# Substitutions in a nanobody against ApaG

The target is the bacterial protein ApaG.

Target sequence: MPQSEATTRGVRVHVSSEYSPAHSEPSRREWFFLYTVTIGNEGDRTVQLLQRHWVITDATGHIEEVRGPGVVGQQPVLRPGESFEYTSGCPLKTPFGSMHGSYQMLLDGGELFEAEIASFALSEPSTEH

Starting nanobody, numbered sequentially along the chain: EVQVVESGGGLVQPGGSLRLSCAASGFSERAILVQVGWYRQAPGNQHERVAIISRRGRTQYPDSVKGRFTISRDNAKNTGYLQMNSLKSEDTAVYYCATQLLLVPGIHGTYWGQGTQVTVSS

Every structure here is predicted, and every outcome comes from comparing computed interfaces rather than from measurement.

## Contacts across the three CDRs

The first step puts proline in place of Glu29, whose backbone hydrogen-bonds to target His23, and leucine in place of Arg55, which forms a salt bridge with target Glu18 and rests against Leu34. The binder is now predicted to bind less readily. The complex cannot be modelled reliably, so the cause stays open.

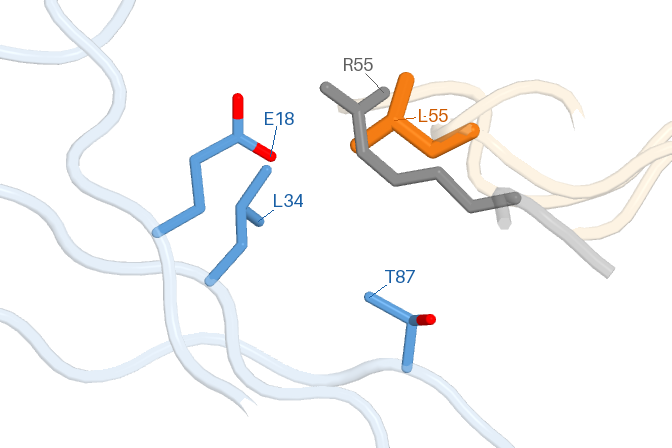
Leucine in place of Arg55 near target Glu18, Leu34 and Thr87, with the old side chain gray, the new one orange and target residues blue. Dashes in these pictures mark polar contacts in a single prediction; the description keeps to bonds found in a majority of the models.

Next come glutamine in place of Arg56, which hydrogen-bonds to target Ser16 and lies against Thr36, and arginine in place of Pro105, which sits on target Phe32 and Pro91. Predicted affinity goes down, again without a dependable structure to explain it.

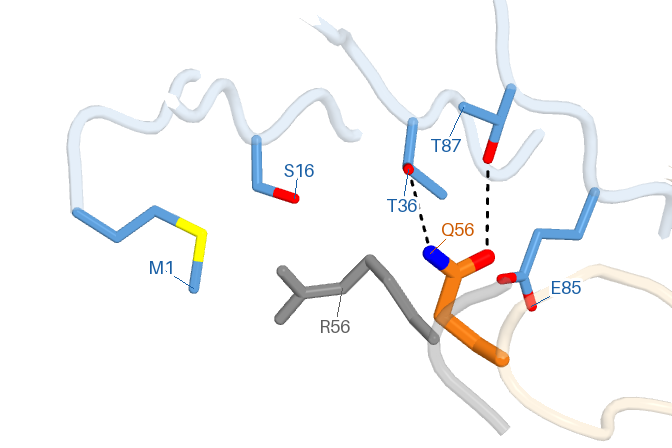
Glutamine in place of Arg56, near target Ser16 and Thr36.

Methionine in place of Arg55, the partner of target Glu18, is paired with tyrosine in place of Leu102, which contacts target Phe32 and Ser88. This variant likely ranks far below the parent sequence. Tyrosine might crowd the site, but the binding geometry is uncertain and neither substitution is isolated.

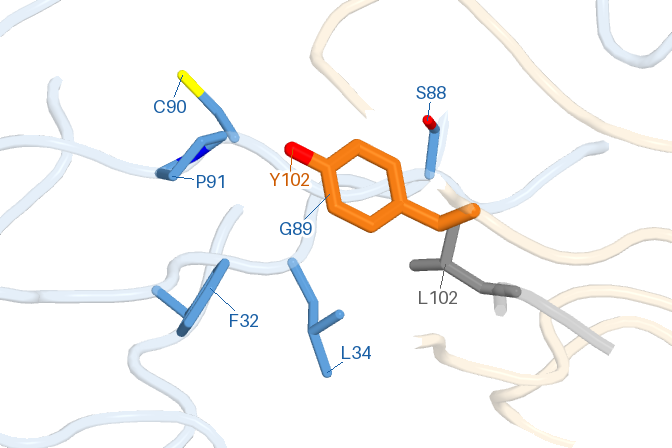
Tyrosine in place of Leu102, near target Phe32, Ser88 and Gly89.

Alanine in place of Arg58 removes a side chain that hydrogen-bonds to target Ser83 and leans on Glu85. The binder is expected to bind far more readily, and this becomes the parent sequence. Ala58 still touches Glu85, while binder Gln35 gains a hydrogen bond to target Gln74, Ile52 meets target Phe84, and Asp63 forms a salt bridge with target Arg79. Binder Arg55 loses its contact with target Leu34, and His108 its bond to the backbone of target Thr87. The shorter side chain probably lets the nanobody settle into a better overall fit.

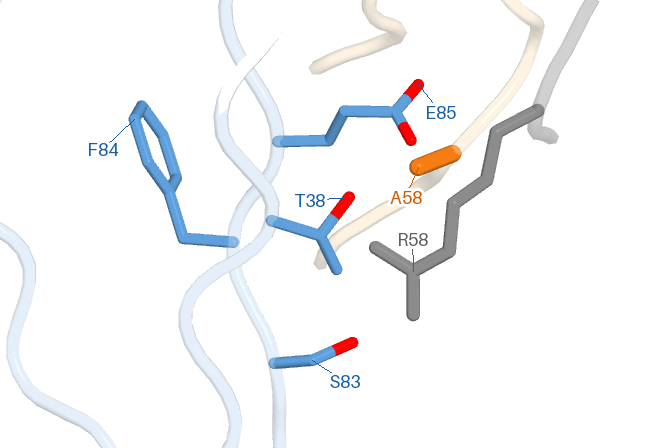
Alanine in place of Arg58, near target Ser83, Phe84 and Glu85.

The next step places threonine at Ile52, now against target Phe84, and arginine in place of Ser54, which touches and hydrogen-bonds to target Glu85. Predicted affinity falls sharply. With no trustworthy model of the complex, lost hydrophobic contact at 52 and crowding at 54 are only plausible explanations.

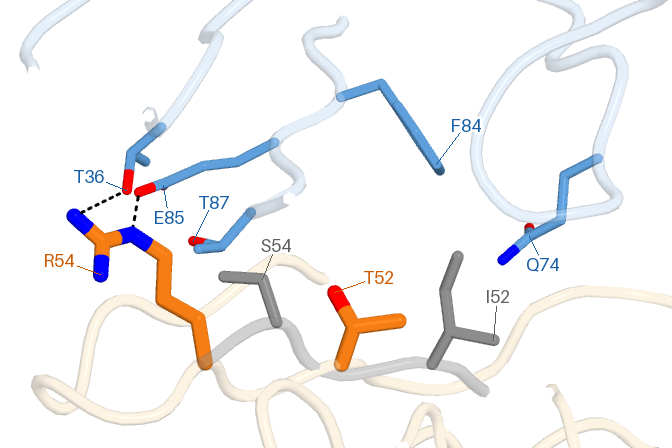
Threonine in place of Ile52 and arginine in place of Ser54, near target Phe84 and Glu85.

Alanine in place of Gln100 trims a residue that lies against target Val72 and hydrogen-bonds to its backbone. The variant likely ranks above the parent sequence and is carried forward. Ala100 makes no persistent target contact, so the contacts alone do not explain the gain.

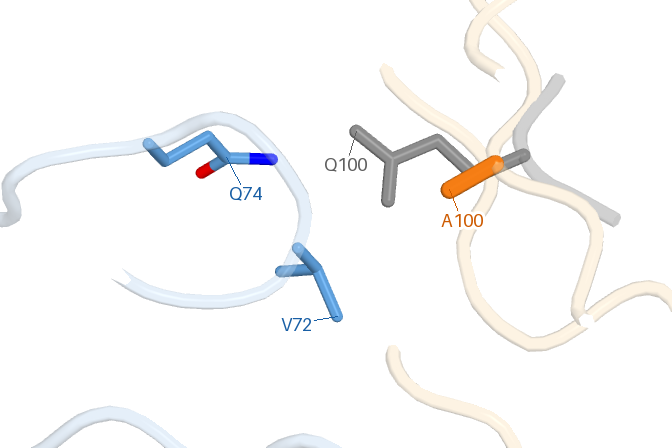
Alanine in place of Gln100, near target Val72 and Gln74.

Phenylalanine in place of Ile32, which rests on target His23 and Leu34, comes with tyrosine in place of Gly106, which grazes target Phe32 and Gly89. The binder is predicted to bind much less readily. The new phenylalanine keeps the old contacts and adds target Phe32, while the tyrosine lies on target Gly89 and Pro91. The rings may distort their loops, or CDR3 may need glycine's flexibility.

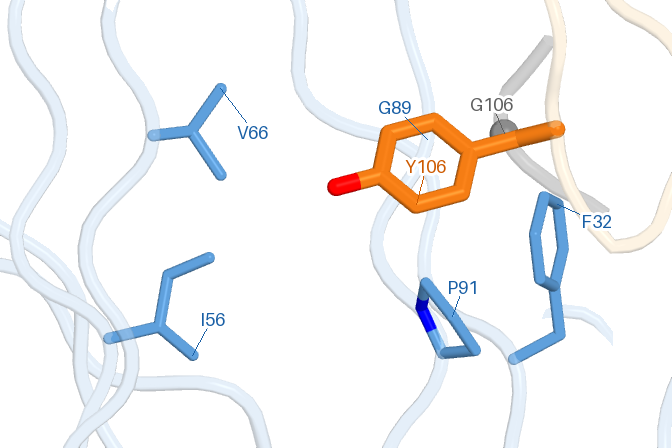
Tyrosine in place of Gly106, near target Phe32, Gly89 and Pro91.

Arginine returns in place of Ala58, beside target Glu85, together with leucine in place of Pro105, on target Phe32 and Pro91. Predicted affinity drops. Arg58 hydrogen-bonds to target Ser83, touches Thr38 and even forms a salt bridge with Glu85, while Leu105 only brushes proline's partners. The result fits the earlier preference for alanine at 58, though leucine may contribute.

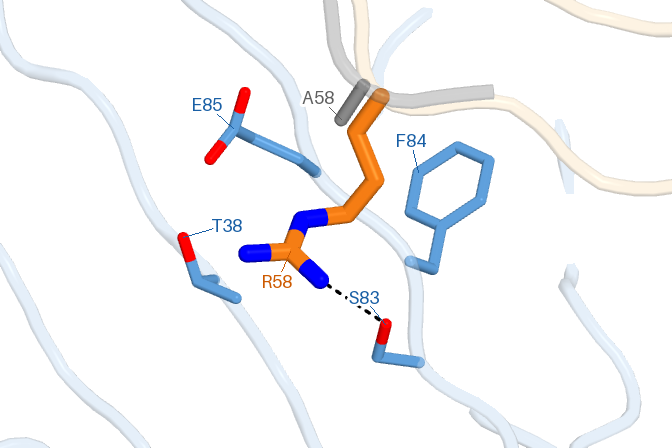
Arginine in place of Ala58, near target Thr38, Ser83 and Glu85.

Proline in place of Glu29, by now only lightly touching target His23, is combined with glutamate in place of Gly109, which has no stable target contact. The pair likely ranks above the parent sequence, and both are kept. Neither new residue engages the target consistently, but binder Arg30 gains a hydrogen bond to the backbone of target Ala22, while Gln60 loses its bond to that of target Ser83. Proline may stiffen CDR1 usefully, although its effect cannot be separated from glutamate's.

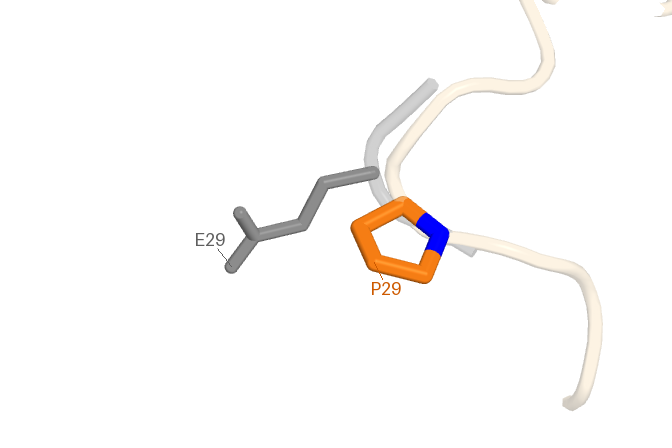
Proline in place of Glu29, with no target residue near enough to draw.

## CDR2 and the strand around target Glu85

Histidine in place of Ser54 enlarges the small residue hydrogen-bonded to target Glu85. The binder is expected to bind far less readily. His54 bonds to the backbone of Glu85 instead, and although binder Gln60 regains its bond, Ile52 loses target Phe84 and Arg55 loses target Thr87. The ring seems to wedge its neighbours off the strand.

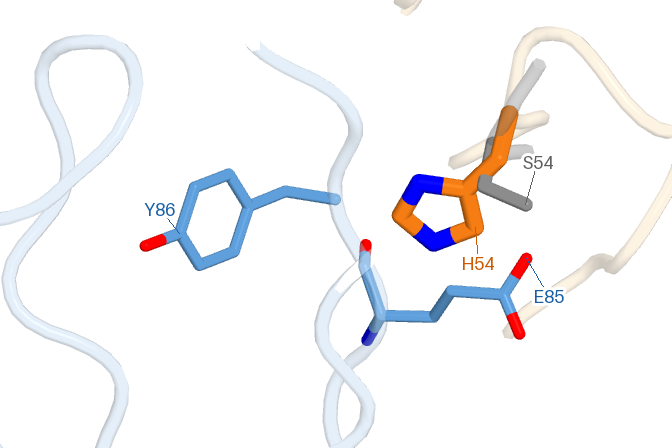
Histidine in place of Ser54, near target Glu85 and Tyr86.

Phenylalanine in place of Ile52 changes the hydrophobic partner of target Phe84. Computed affinity goes down steeply. The ring reaches both Phe84 and Gln74 on the target, but the surrounding contacts shift: binder Arg49 replaces Gln35 in bonding to Gln74, and binder Arg30 and Val104 lose contacts with target Ala22 and His23, respectively. The extra bulk probably reseats the nanobody unfavorably.

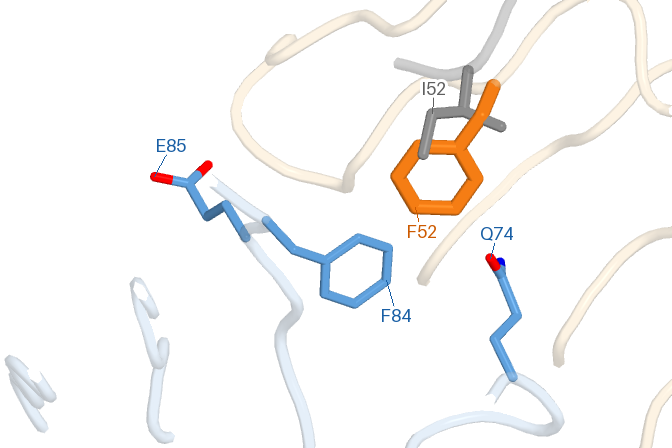
Phenylalanine in place of Ile52, near target Gln74 and Phe84.

Leucine in place of Arg55, which pairs with target Glu18 and touches Thr87, now accompanies serine in place of Pro105, which by now only skims target Phe32 and Pro91. This variant likely ranks above the parent sequence and replaces it. Leu55 stays on target Thr87, Ser105 grazes target Pro91, and the binder's framework residues Tyr39 and Arg49 gain hydrogen bonds to target Gln74. Some contacts lapse, including binder Val34 on Thr87. The salt bridge appears dispensable here. Leu55 also featured in the first step's predicted loss, so its companion substitution or the surrounding sequence presumably matters.

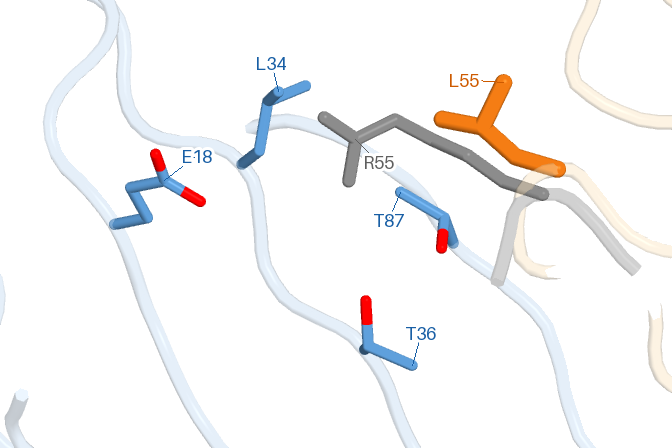
Leucine in place of Arg55, near target Glu18 and Thr87.

Tyrosine in place of Ser54, bonded to target Glu85, is joined by asparagine in place of Gln60, which again bonds to the backbone of target Ser83 and touches Phe84. The binder is predicted to bind much less readily. Tyr54 spreads over target Phe84, Glu85 and Tyr86 without the hydrogen bond, Asn60 scarcely reaches Ser83, and binder Arg30 releases target His23. Bulk at 54 and shorter reach at 60 could both contribute.

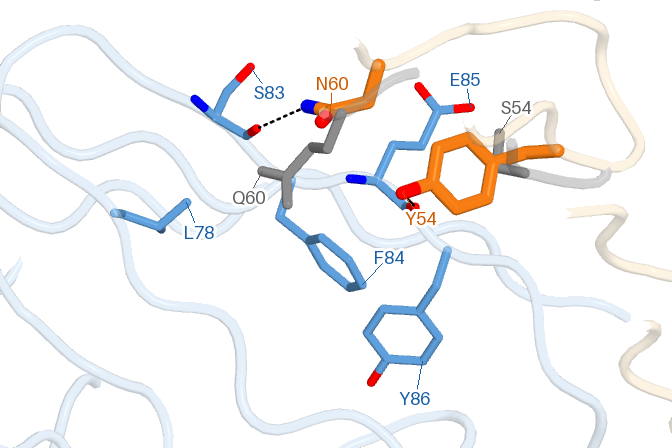
Tyrosine in place of Ser54 and asparagine in place of Gln60, near target Ser83, Phe84, Glu85 and Tyr86.

Threonine in place of Ser54 adds a methyl group beside target Glu85, alongside phenylalanine in place of Leu103, which brushes target Phe32. Predicted affinity goes down. Thr54 keeps the hydrogen bond and Phe103 remains peripheral, but binder Ile52 loses target Phe84 and Tyr39 loses target Gln74. Even a methyl may be too much, though phenylalanine could share the blame.

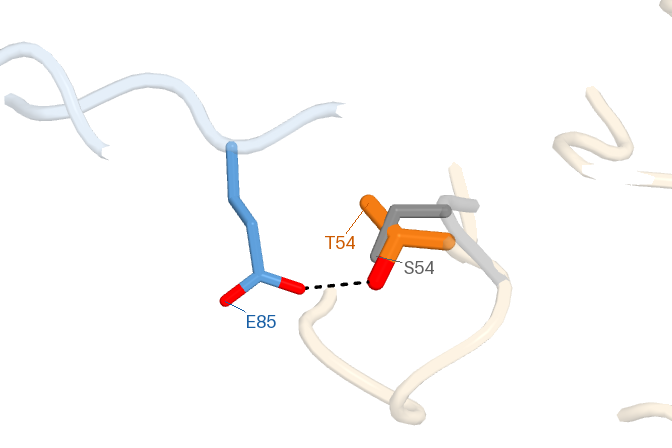
Threonine in place of Ser54, near target Glu85.

Lysine in place of Ser54 exchanges the hydroxyl bonded to target Glu85 for a positive charge. The variant likely ranks far below the parent sequence. Lys54 lies against Glu85 and bonds to its backbone without forming a salt bridge, while binder Gln35 and Tyr39 lose their bonds to target Gln74. Lysine seems too long to exploit the nearby charge.

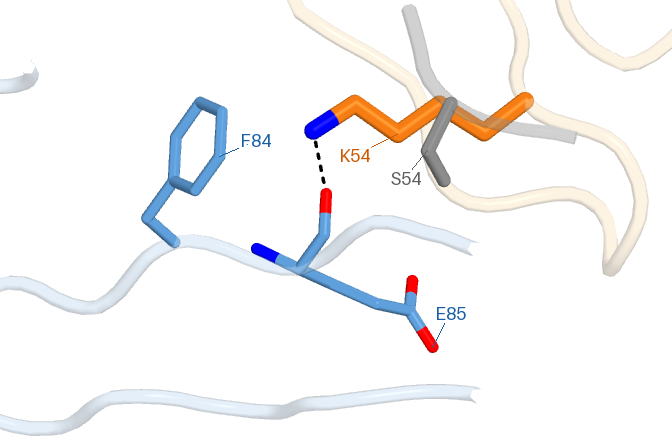
Lysine in place of Ser54, near target Phe84 and Glu85.

Arginine in place of Ser54, this time alone, replaces the same partner of target Glu85. The binder is expected to bind far less readily. Arg54 contacts target Phe84, Tyr86 and the Glu85 backbone. Binder Arg30 gains a salt bridge to target Glu25, but Gln35 and Tyr39 again let go of target Gln74, suggesting the same crowding.

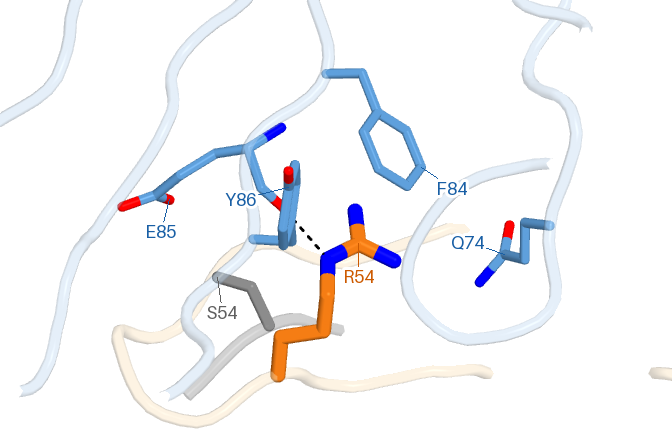
Arginine in place of Ser54, near target Gln74, Phe84, Glu85 and Tyr86.

## The whole interface

The top-ranked design carries Pro29, Leu55, Ala58, Ala100, Ser105 and Glu109. Its interface is confidently modelled, and its predicted binding is far better than that of the starting nanobody.

Its sequence: EVQVVESGGGLVQPGGSLRLSCAASGFSPRAILVQVGWYRQAPGNQHERVAIISLRGATQYPDSVKGRFTISRDNAKNTGYLQMNSLKSEDTAVYYCATALLLVSGIHETYWGQGTQVTVSS

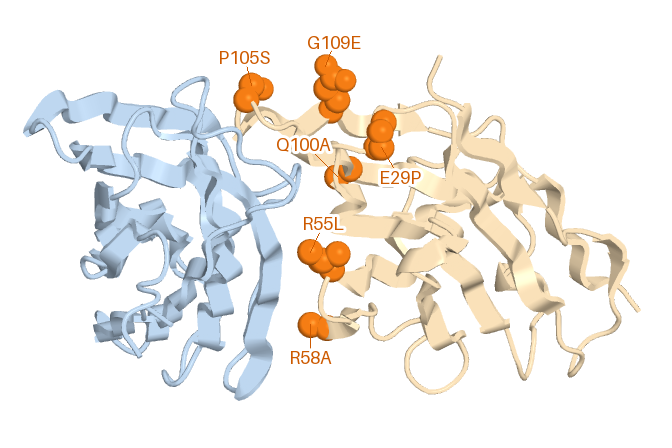
The final complex, with the target pale blue, the binder pale orange and side chains that differ from the start as orange spheres.

The predictions favor small binder residues facing target Glu85: alanine at 58, the clearest single gain, and serine at 54, which hydrogen-bonds with little bulk. Isoleucine at 52 suits target Phe84. Around these, the favored design directs polar Gln35, Tyr39 and Arg49 at target Gln74, Gln60 at the backbone of target Ser83, and acidic Asp63 at target Arg79.

Further along, binder Arg30, Ile32 and Val104 surround target His23, Arg56 holds target Thr36, hydrophobic Leu102 covers target Phe32, and His108 meets target Val72 and Ser88. None of these is varied alone, so their individual importance is less certain. Position 55 can do without a charge, and position 100 is better as alanine than glutamine.

The predictions disfavor enlarging Ser54, placing phenylalanine at 52, and adding aromatic rings at 32 and 106 together. On this surface, they generally favor side chains that let their neighbours stay seated over larger ones that add contacts of their own.